The target is an ArpU family phage packaging/lysis transcriptional regulator from Limosilactobacillus.

Target sequence: MEQLTIFDNHIDREATIHKVKQFFEEYPRIVRLARRDNTGLSSPRMDGMPRGSNYGNSVERRLVQSIYAKQVVRETSEAINACDEFSKVVLRDLYLYGWSDKKTIRNIGYSESQYYHHVKPRALLEFAELYMLESLQAFKTKKQF

Starting minibinder sequence: MSESFLASFYRFVRDVLRKFFRSLLKRLIQNPSSRDNEPILREIERVRELWQRFVRAFRRLAQ

This is the structural model for those sequences.
Amino acid sequence: MEQLTIFDNHIDREATIHKVKQFFEEYPRIVRLARRDNTGLSSPRMDGMPRGSNYGNSVERRLVQSIYAKQVVRETSEAINACDEFSKVVLRDLYLYGWSDKKTIRNIGYSESQYYHHVKPRALLEFAELYMLESLQAFKTKKQF
Amino acid sequence: MSESFLASFYRFVRDVLRKFFRSLLKRLIQNPSSRDNEPILREIERVRELWQRFVRAFRRLAQ
């Protein structure tokens, strides 16, 4: 039995998978923010309102929120597309199409055991590796005894 | 080349590129209605491509 890859020796797999799952739990909300219509929010006259008014701040926050959300959606899609073929299919089916694990398993032709023990964890770890906007990879710390 | 060195090198490159990526995103956010954001968006795409190429190359070296 040969040694695992260097990533396996230094990556906290469980923590990384947890971070990726948390990211995707919030992802539908981010998609909604990215799709929100901001027509008229880019008015060049955002200043000049009385102090204490939140018109300009509210408009600015919504525009910033939308730009960030659009970039998260783009980077998520690009990271999925950069995964190997099986990981790409799993992530697309689960998180872009919103399919259940059972439906995804039927589509890819692996056994339930292979899917849960190997295919899905590998896909989540690969996504964490490729996603740029924040660190979803967790590394093992030195032992603290 | 030791396993610890390879992991440290990987983290260094990742941290440098992610820091640069975040600075580009910060510039995009600071000027949300600027029509000059196309160069910033292009640089974001270039950093992503560079990272993806690095990951692929590094995985081959680590095998």

All structures and effects described here come from a structural model, so they are plausible predictions that no measurement has confirmed.

What happens with the edit R59T, in the binder's second helix?

Prediction: Computed binding goes down sharply. R59 forms a salt bridge with the target's E129, whereas the short, neutral threonine makes no lasting contact. This acidic spot probably calls for a long, positively charged side chain. The starting design remains the incumbent, the best design so far.

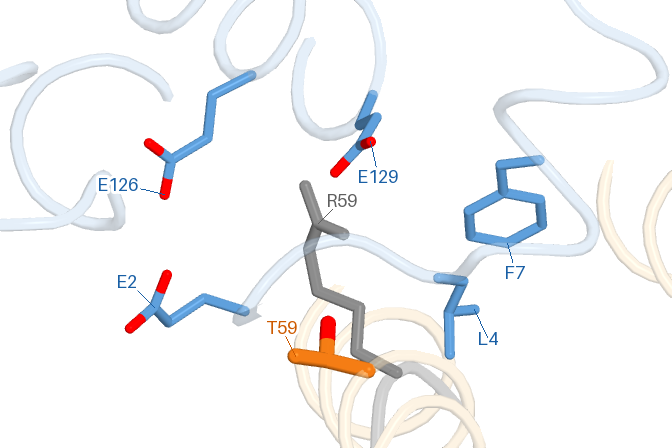
R59T near the target's E126 and E129, with the old side chain in gray, the new one in orange and target residues in blue. The close-ups each come from a single predicted structure, whose polar contacts are dashed; the discussion ignores those that don't recur across predictions.

What does R48Y, in the middle of the second helix, do?

Prediction: The mutant is expected to be a much weaker binder. R48 lies against the target's E75 and E78 and pairs with the charge of E75, despite the target's positive R74 nearby. With tyrosine, the model cannot place the binder reliably, suggesting that the arginine helps anchor it.

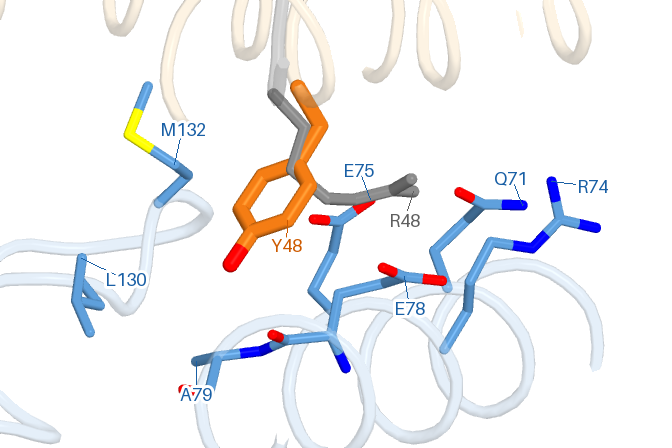
R48Y with the target's R74, E75 and E78.

How does a mutant combining R14N in the first helix with R48L and R56Y in the second fare?

Prediction: It shows a large predicted loss. In the incumbent, R14 rests on the target's F139, R48 bridges to its E75, and R56 only grazes its A82. The mutant has no dependable docked structure. Losing R48 is a plausible cause, but the three edits cannot be separated.

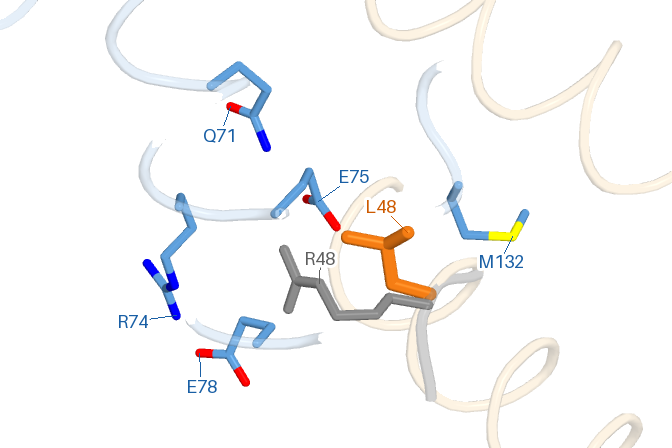
R48L near the target's E75 and E78, with the mutant laid onto the earlier design's pose.

What about I29L, late in the first helix, together with Q52H in the second?

Prediction: The pair is predicted to boost binding. L29 keeps isoleucine's contacts with the target's V64 and Y68 and also reaches I67, extending a hydrophobic contact. H52 touches the target's A82, as glutamine does, and adds both packing against L130 and a hydrogen bond to its backbone. Either edit could be responsible, and both enter the new incumbent.

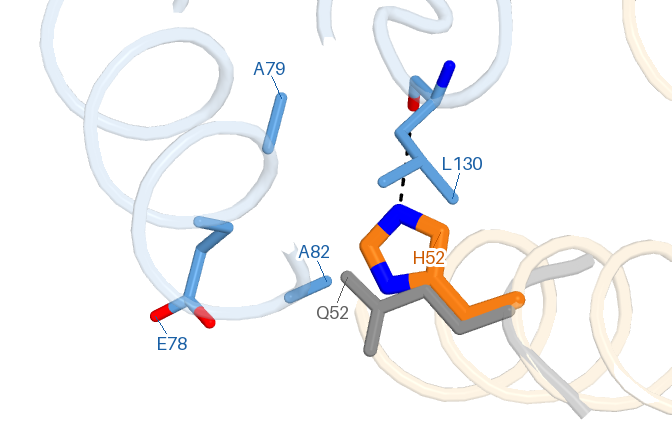
Q52H with the target's A82 and L130.

What follows from R18V in the first helix, P32E in the connecting loop and H52N in the second helix?

Prediction: The combination is computed to be strongly unfavorable. R18 hydrogen-bonds to the backbone of the target's Y131 and M132, while valine, with no side-chain donor, merely touches M132. E32 keeps proline's contact with the target's L63 but loses V64. N52 gives up the backbone bond to the target's L130 and scarcely reaches it or A82. The lost hydrogen bonds probably contribute.

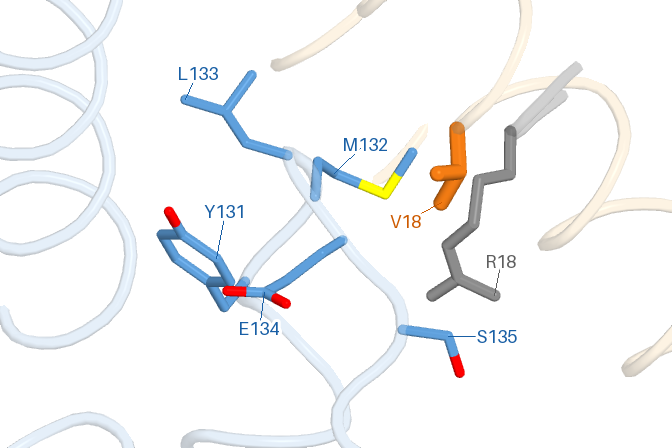
R18V beside the target's Y131, M132 and S135.

How does R48Y behave in a binder that carries L29 and H52?

Prediction: Computed binding again falls steeply. This time the binder docks, and Y48 hydrogen-bonds to the target's Q71 and lies against its R74, E75 and M132. The salt bridge to E75 is gone, however, and the new neutral contacts apparently cannot replace it.

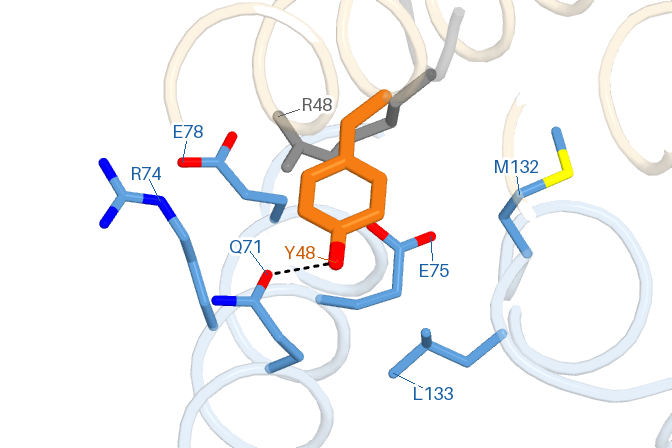
R48Y among the target's Q71, R74, E75 and M132.

What is the effect of L6W and L28Y, at opposite ends of the first helix, with R59K in the second?

Prediction: These edits are predicted to diminish binding. W6 touches the target's I6 where leucine touches F7, and Y28 simply keeps the contact with the target's I67. In this incumbent R59 bridges to both E126 and E129 of the target, but lysine holds only E129. Arginine's broader charged group may suit the pair better, though the aromatic edits could share the cost.

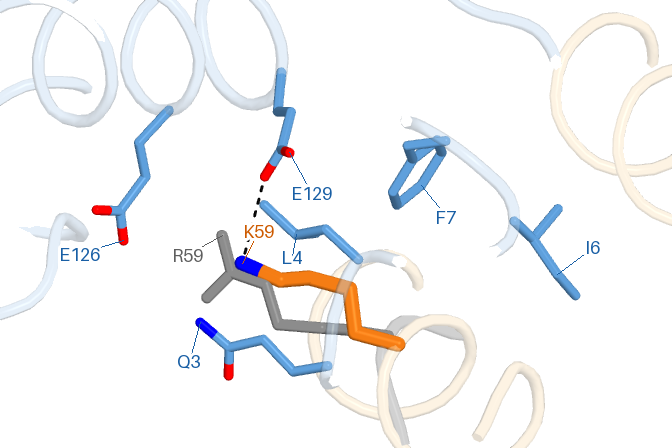
R59K with the target's F7, E126 and E129.

And if L6Q in the first helix is paired with R59E in the second?

Prediction: The result is a large predicted loss. Polar Q6 lets go of the target's F7. E59 loses the salt bridges to the target's E126 and E129 and touches its L4 instead. Repulsion between like charges and the loss of a hydrophobic contact are both likely contributors.

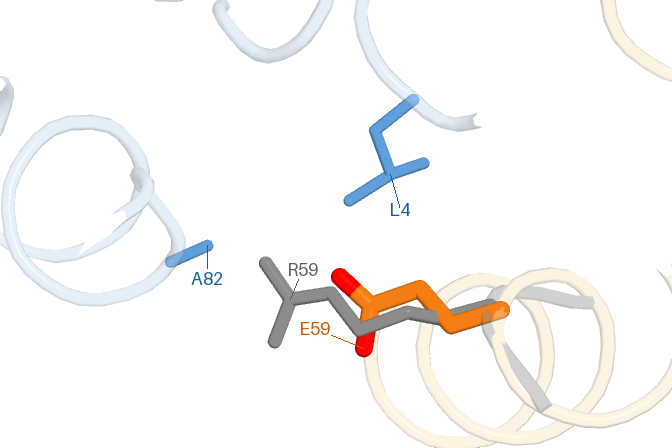
R59E with the target's L4 and A82, the old binder laid onto the new pose.

What comes of R11V in the first helix with I44R and R48Q in the second?

Prediction: A far weaker binder is expected. In the incumbent, R11 leans on the target's F139, I44 brushes its Q71 and E75, and R48 pairs with E75. The model finds no trustworthy placement for the mutant, so new contacts cannot be read. An arginine a helical turn away does not seem to compensate for removing R48, although R11V complicates that inference.

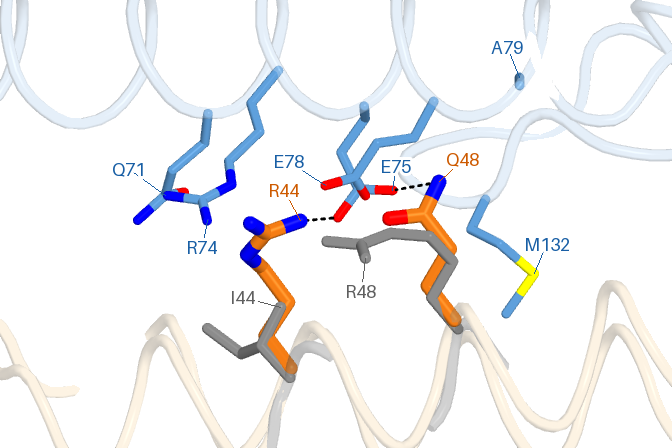
R48Q and I44R near the target's Q71, R74, E75 and E78.

What does F58V, near the end of the second helix, do?

Prediction: Computed binding goes up. F58 touches the target's I6 and F7, and the smaller valine touches only F7. Elsewhere, the binder's R22 gains a hydrogen bond to the backbone of the target's M132, and its L28 reaches the target's Q71. Less bulk may let the helices settle differently, but the local contacts alone do not explain the gain. This mutant becomes the incumbent.

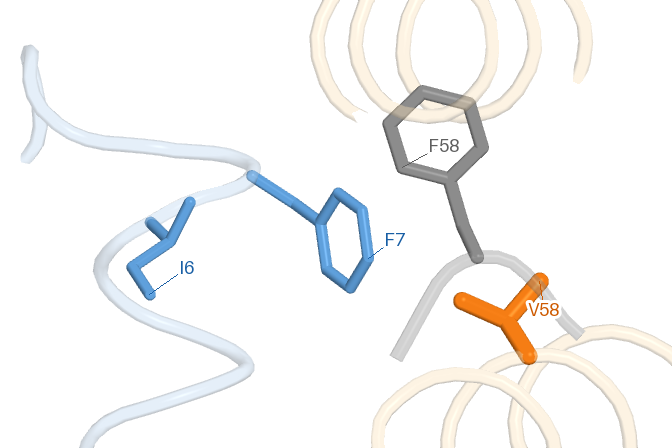
F58V with the target's I6 and F7.

How do R14Q and F21Y in the first helix fare alongside E45D in the second?

Prediction: Together they are computed to be favorable. Y21 retains phenylalanine's packing on the target's M132 and L133 and adds hydrogen bonds to its Q71 and E75, a natural role for tyrosine where a hydrophobic patch meets polar residues. Q14 trades contacts with the target's D8 and F139 for a hydrogen bond to its Q137. D45 preserves the salt bridge to the target's R74. No edit can be credited alone, and all three pass into the new incumbent.

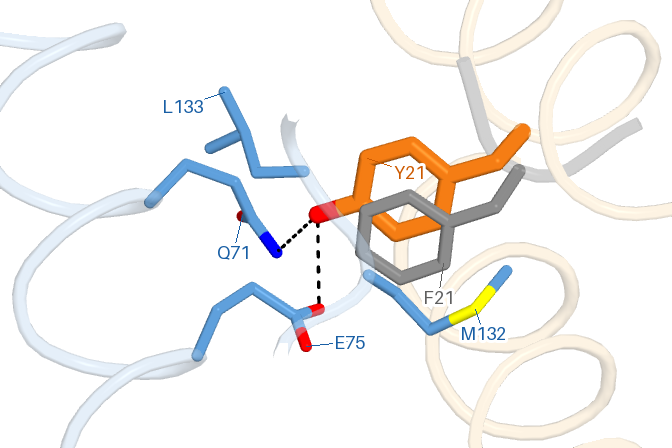
F21Y with the target's Q71, E75, M132 and L133.

What happens with S4E, at the start of the first helix?

Prediction: Computed binding stays about level. Serine hardly reaches the target's H10, while glutamate hydrogen-bonds to it. A bond at the edge of the interface, competing with water, may be worth little. The incumbent keeps S4.

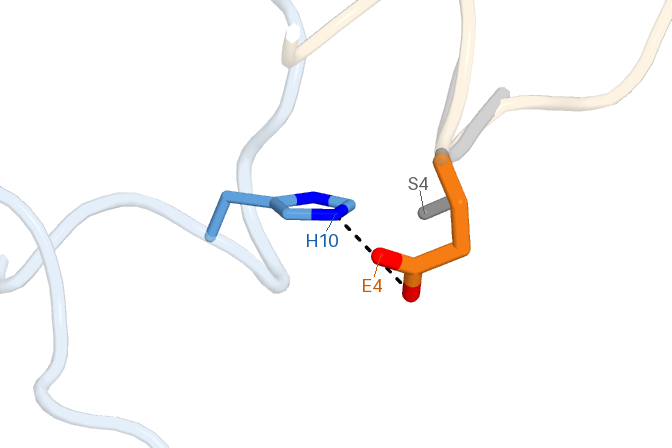
S4E with the target's H10.

What about Y21M and L25T in the first helix, plus W51I in the second?

Prediction: The mutant is expected to be a weaker binder. M21 still sits on the target's M132 and L133 but loses the hydrogen bonds to its Q71 and E75. The smaller T25 keeps the target's Y68 while losing Q71 and L133. I51 still touches the target's M132, without tryptophan's bond to the E129 backbone. Thinner packing and lost hydrogen bonds could both contribute.

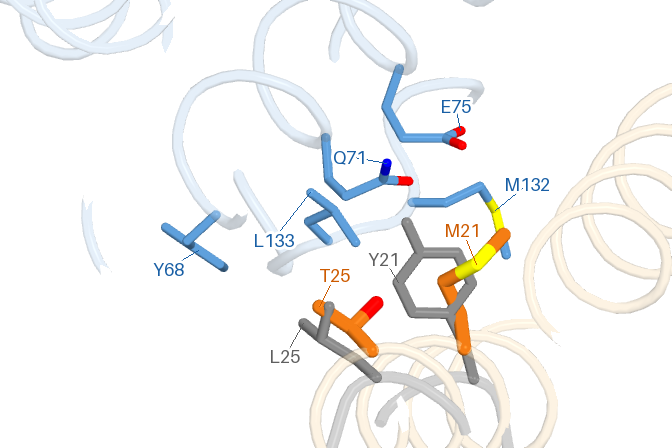
Y21M and L25T with the target's Y68, Q71, E75, M132 and L133.

What is the effect of P32W, in the loop between the helices?

Prediction: The edit is computed to be roughly neutral. Tryptophan keeps proline's contacts with the target's L63 and V64 and also reaches its E60. This end of the interface seems to accept bulk without rewarding it, and P32 stays.

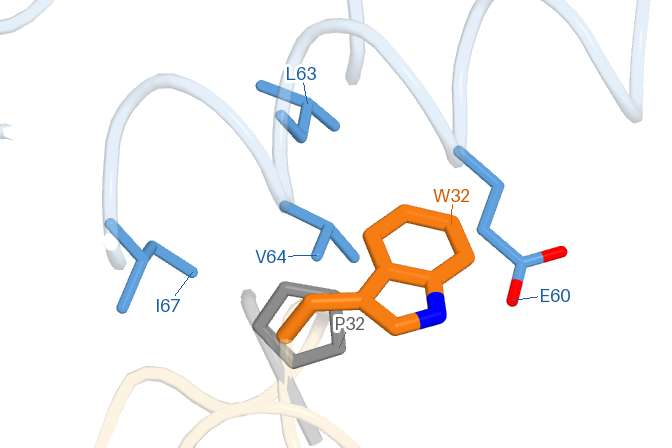
P32W with the target's E60, L63 and V64.

How does the second-helix pair L41I and R48K fare?

Prediction: It gives a predicted loss. Position 41 barely meets the target with either side chain. In this incumbent R48 bridges to the target's E75 and E78 and touches its M132, whereas lysine bridges only to E78 and loses M132. Positive charge alone is probably insufficient here, though L41I may play a part.

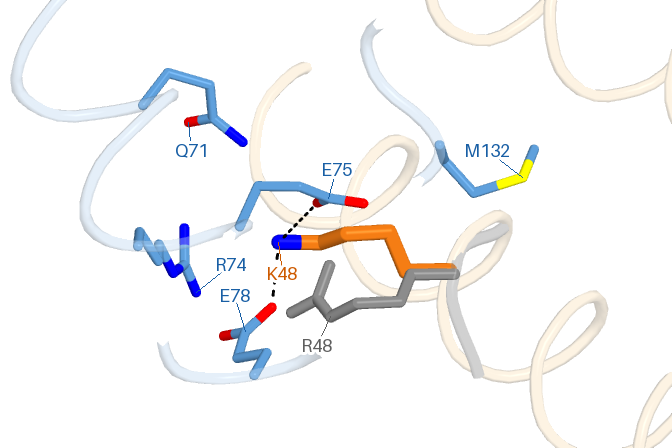
R48K with the target's R74, E75, E78 and M132.

What does W51M, in the second helix, do?

Prediction: Little change in binding is predicted. Methionine keeps the packing on the target's M132 but loses the hydrogen bond to its E129 backbone, which the binder's Q14 now supplies. Tryptophan's bond thus looks replaceable, hinting that the earlier loss with W51I owes more to Y21M or L25T, although isoleucine may fit differently. The incumbent retains W51.

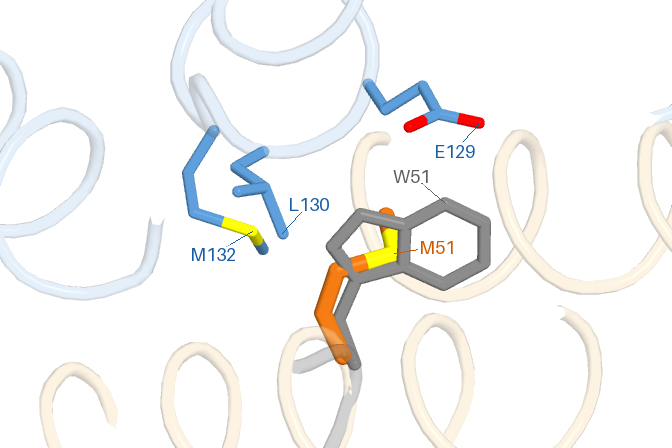
W51M with the target's E129 and M132.

What follows from R18K in the first helix with D45E and R48Y in the second?

Prediction: The set is predicted to diminish binding greatly. K18 hydrogen-bonds to the target's S135 but loses arginine's bonds to the backbone of Y131, M132 and E134. E45 makes no stable contact, although glutamate here pairs with the target's R74 in earlier designs. Y48 touches the target's E78 and M132 but cannot form salt bridges. R48Y is costly alone in the model, so the other edits' share is uncertain.

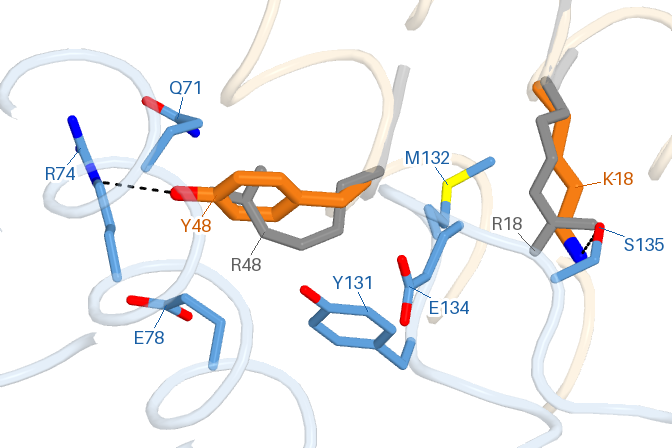
R48Y and R18K with the target's E78, Y131, M132, E134 and S135.

What happens with E3D, at the start of the first helix?

Prediction: Computed binding is essentially unchanged. E3 rests against the target's F7, while the shorter aspartate only skims F7 and H10. This peripheral contact appears to matter little, and the incumbent stands.

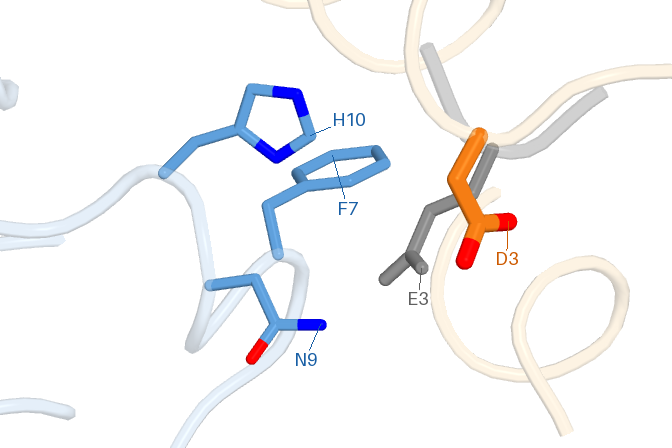
E3D with the target's F7 and H10.

The best design overall carries R14Q, F21Y, I29L, E45D, Q52H and F58V. It is expected to be a much stronger binder than the start, and its interface is modelled with confidence.

Final sequence: MSESFLASFYRFVQDVLRKFYRSLLKRLLQNPSSRDNEPILREIDRVRELWHRFVRAVRRLAQ

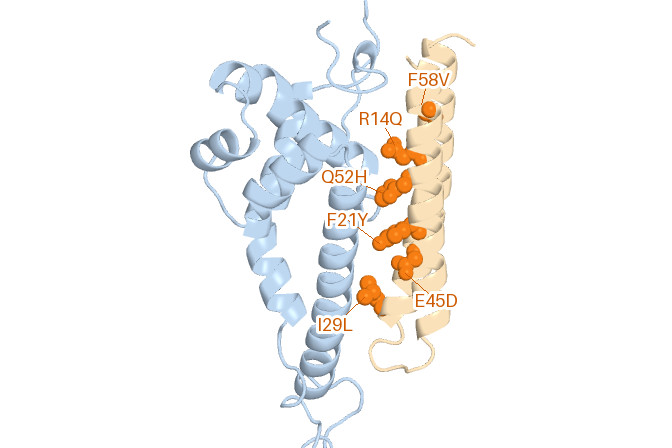
The final complex, with the target in pale blue, the binder in pale orange and the side chains that differ from the start as orange spheres.

What does this target want from a binder?

The predictions most clearly favor arginine at binder positions 48 and 59, facing the target's E75 and E78 and its E126 and E129, respectively. They also favor R18 along the backbone of the target's Y131 to E134, though that position changes only alongside others. Every mutant replacing one of these arginines shows a predicted loss, even with lysine.

Around these anchors, the favored design places binder leucines 25, 28 and 29 along the target's V64, I67 and Y68, with L6 and a compact V58 on its F7. It also uses side chains that both pack and hydrogen-bond: Y21 between the target's M132 and L133 and its Q71 and E75, and H52 at its L130. The binder's Q14 meets the target's Q137, and an acidic residue at 45 meets its R74. Apart from V58, support for these choices comes from grouped edits.

Binder position 51 accepts tryptophan or methionine against the target's M132, and the single edits at 3, 4 and 32 make little computed difference. The predictions argue against neutral or acidic replacements for the anchoring arginines and, more tentatively, against polar side chains at 6 and 25.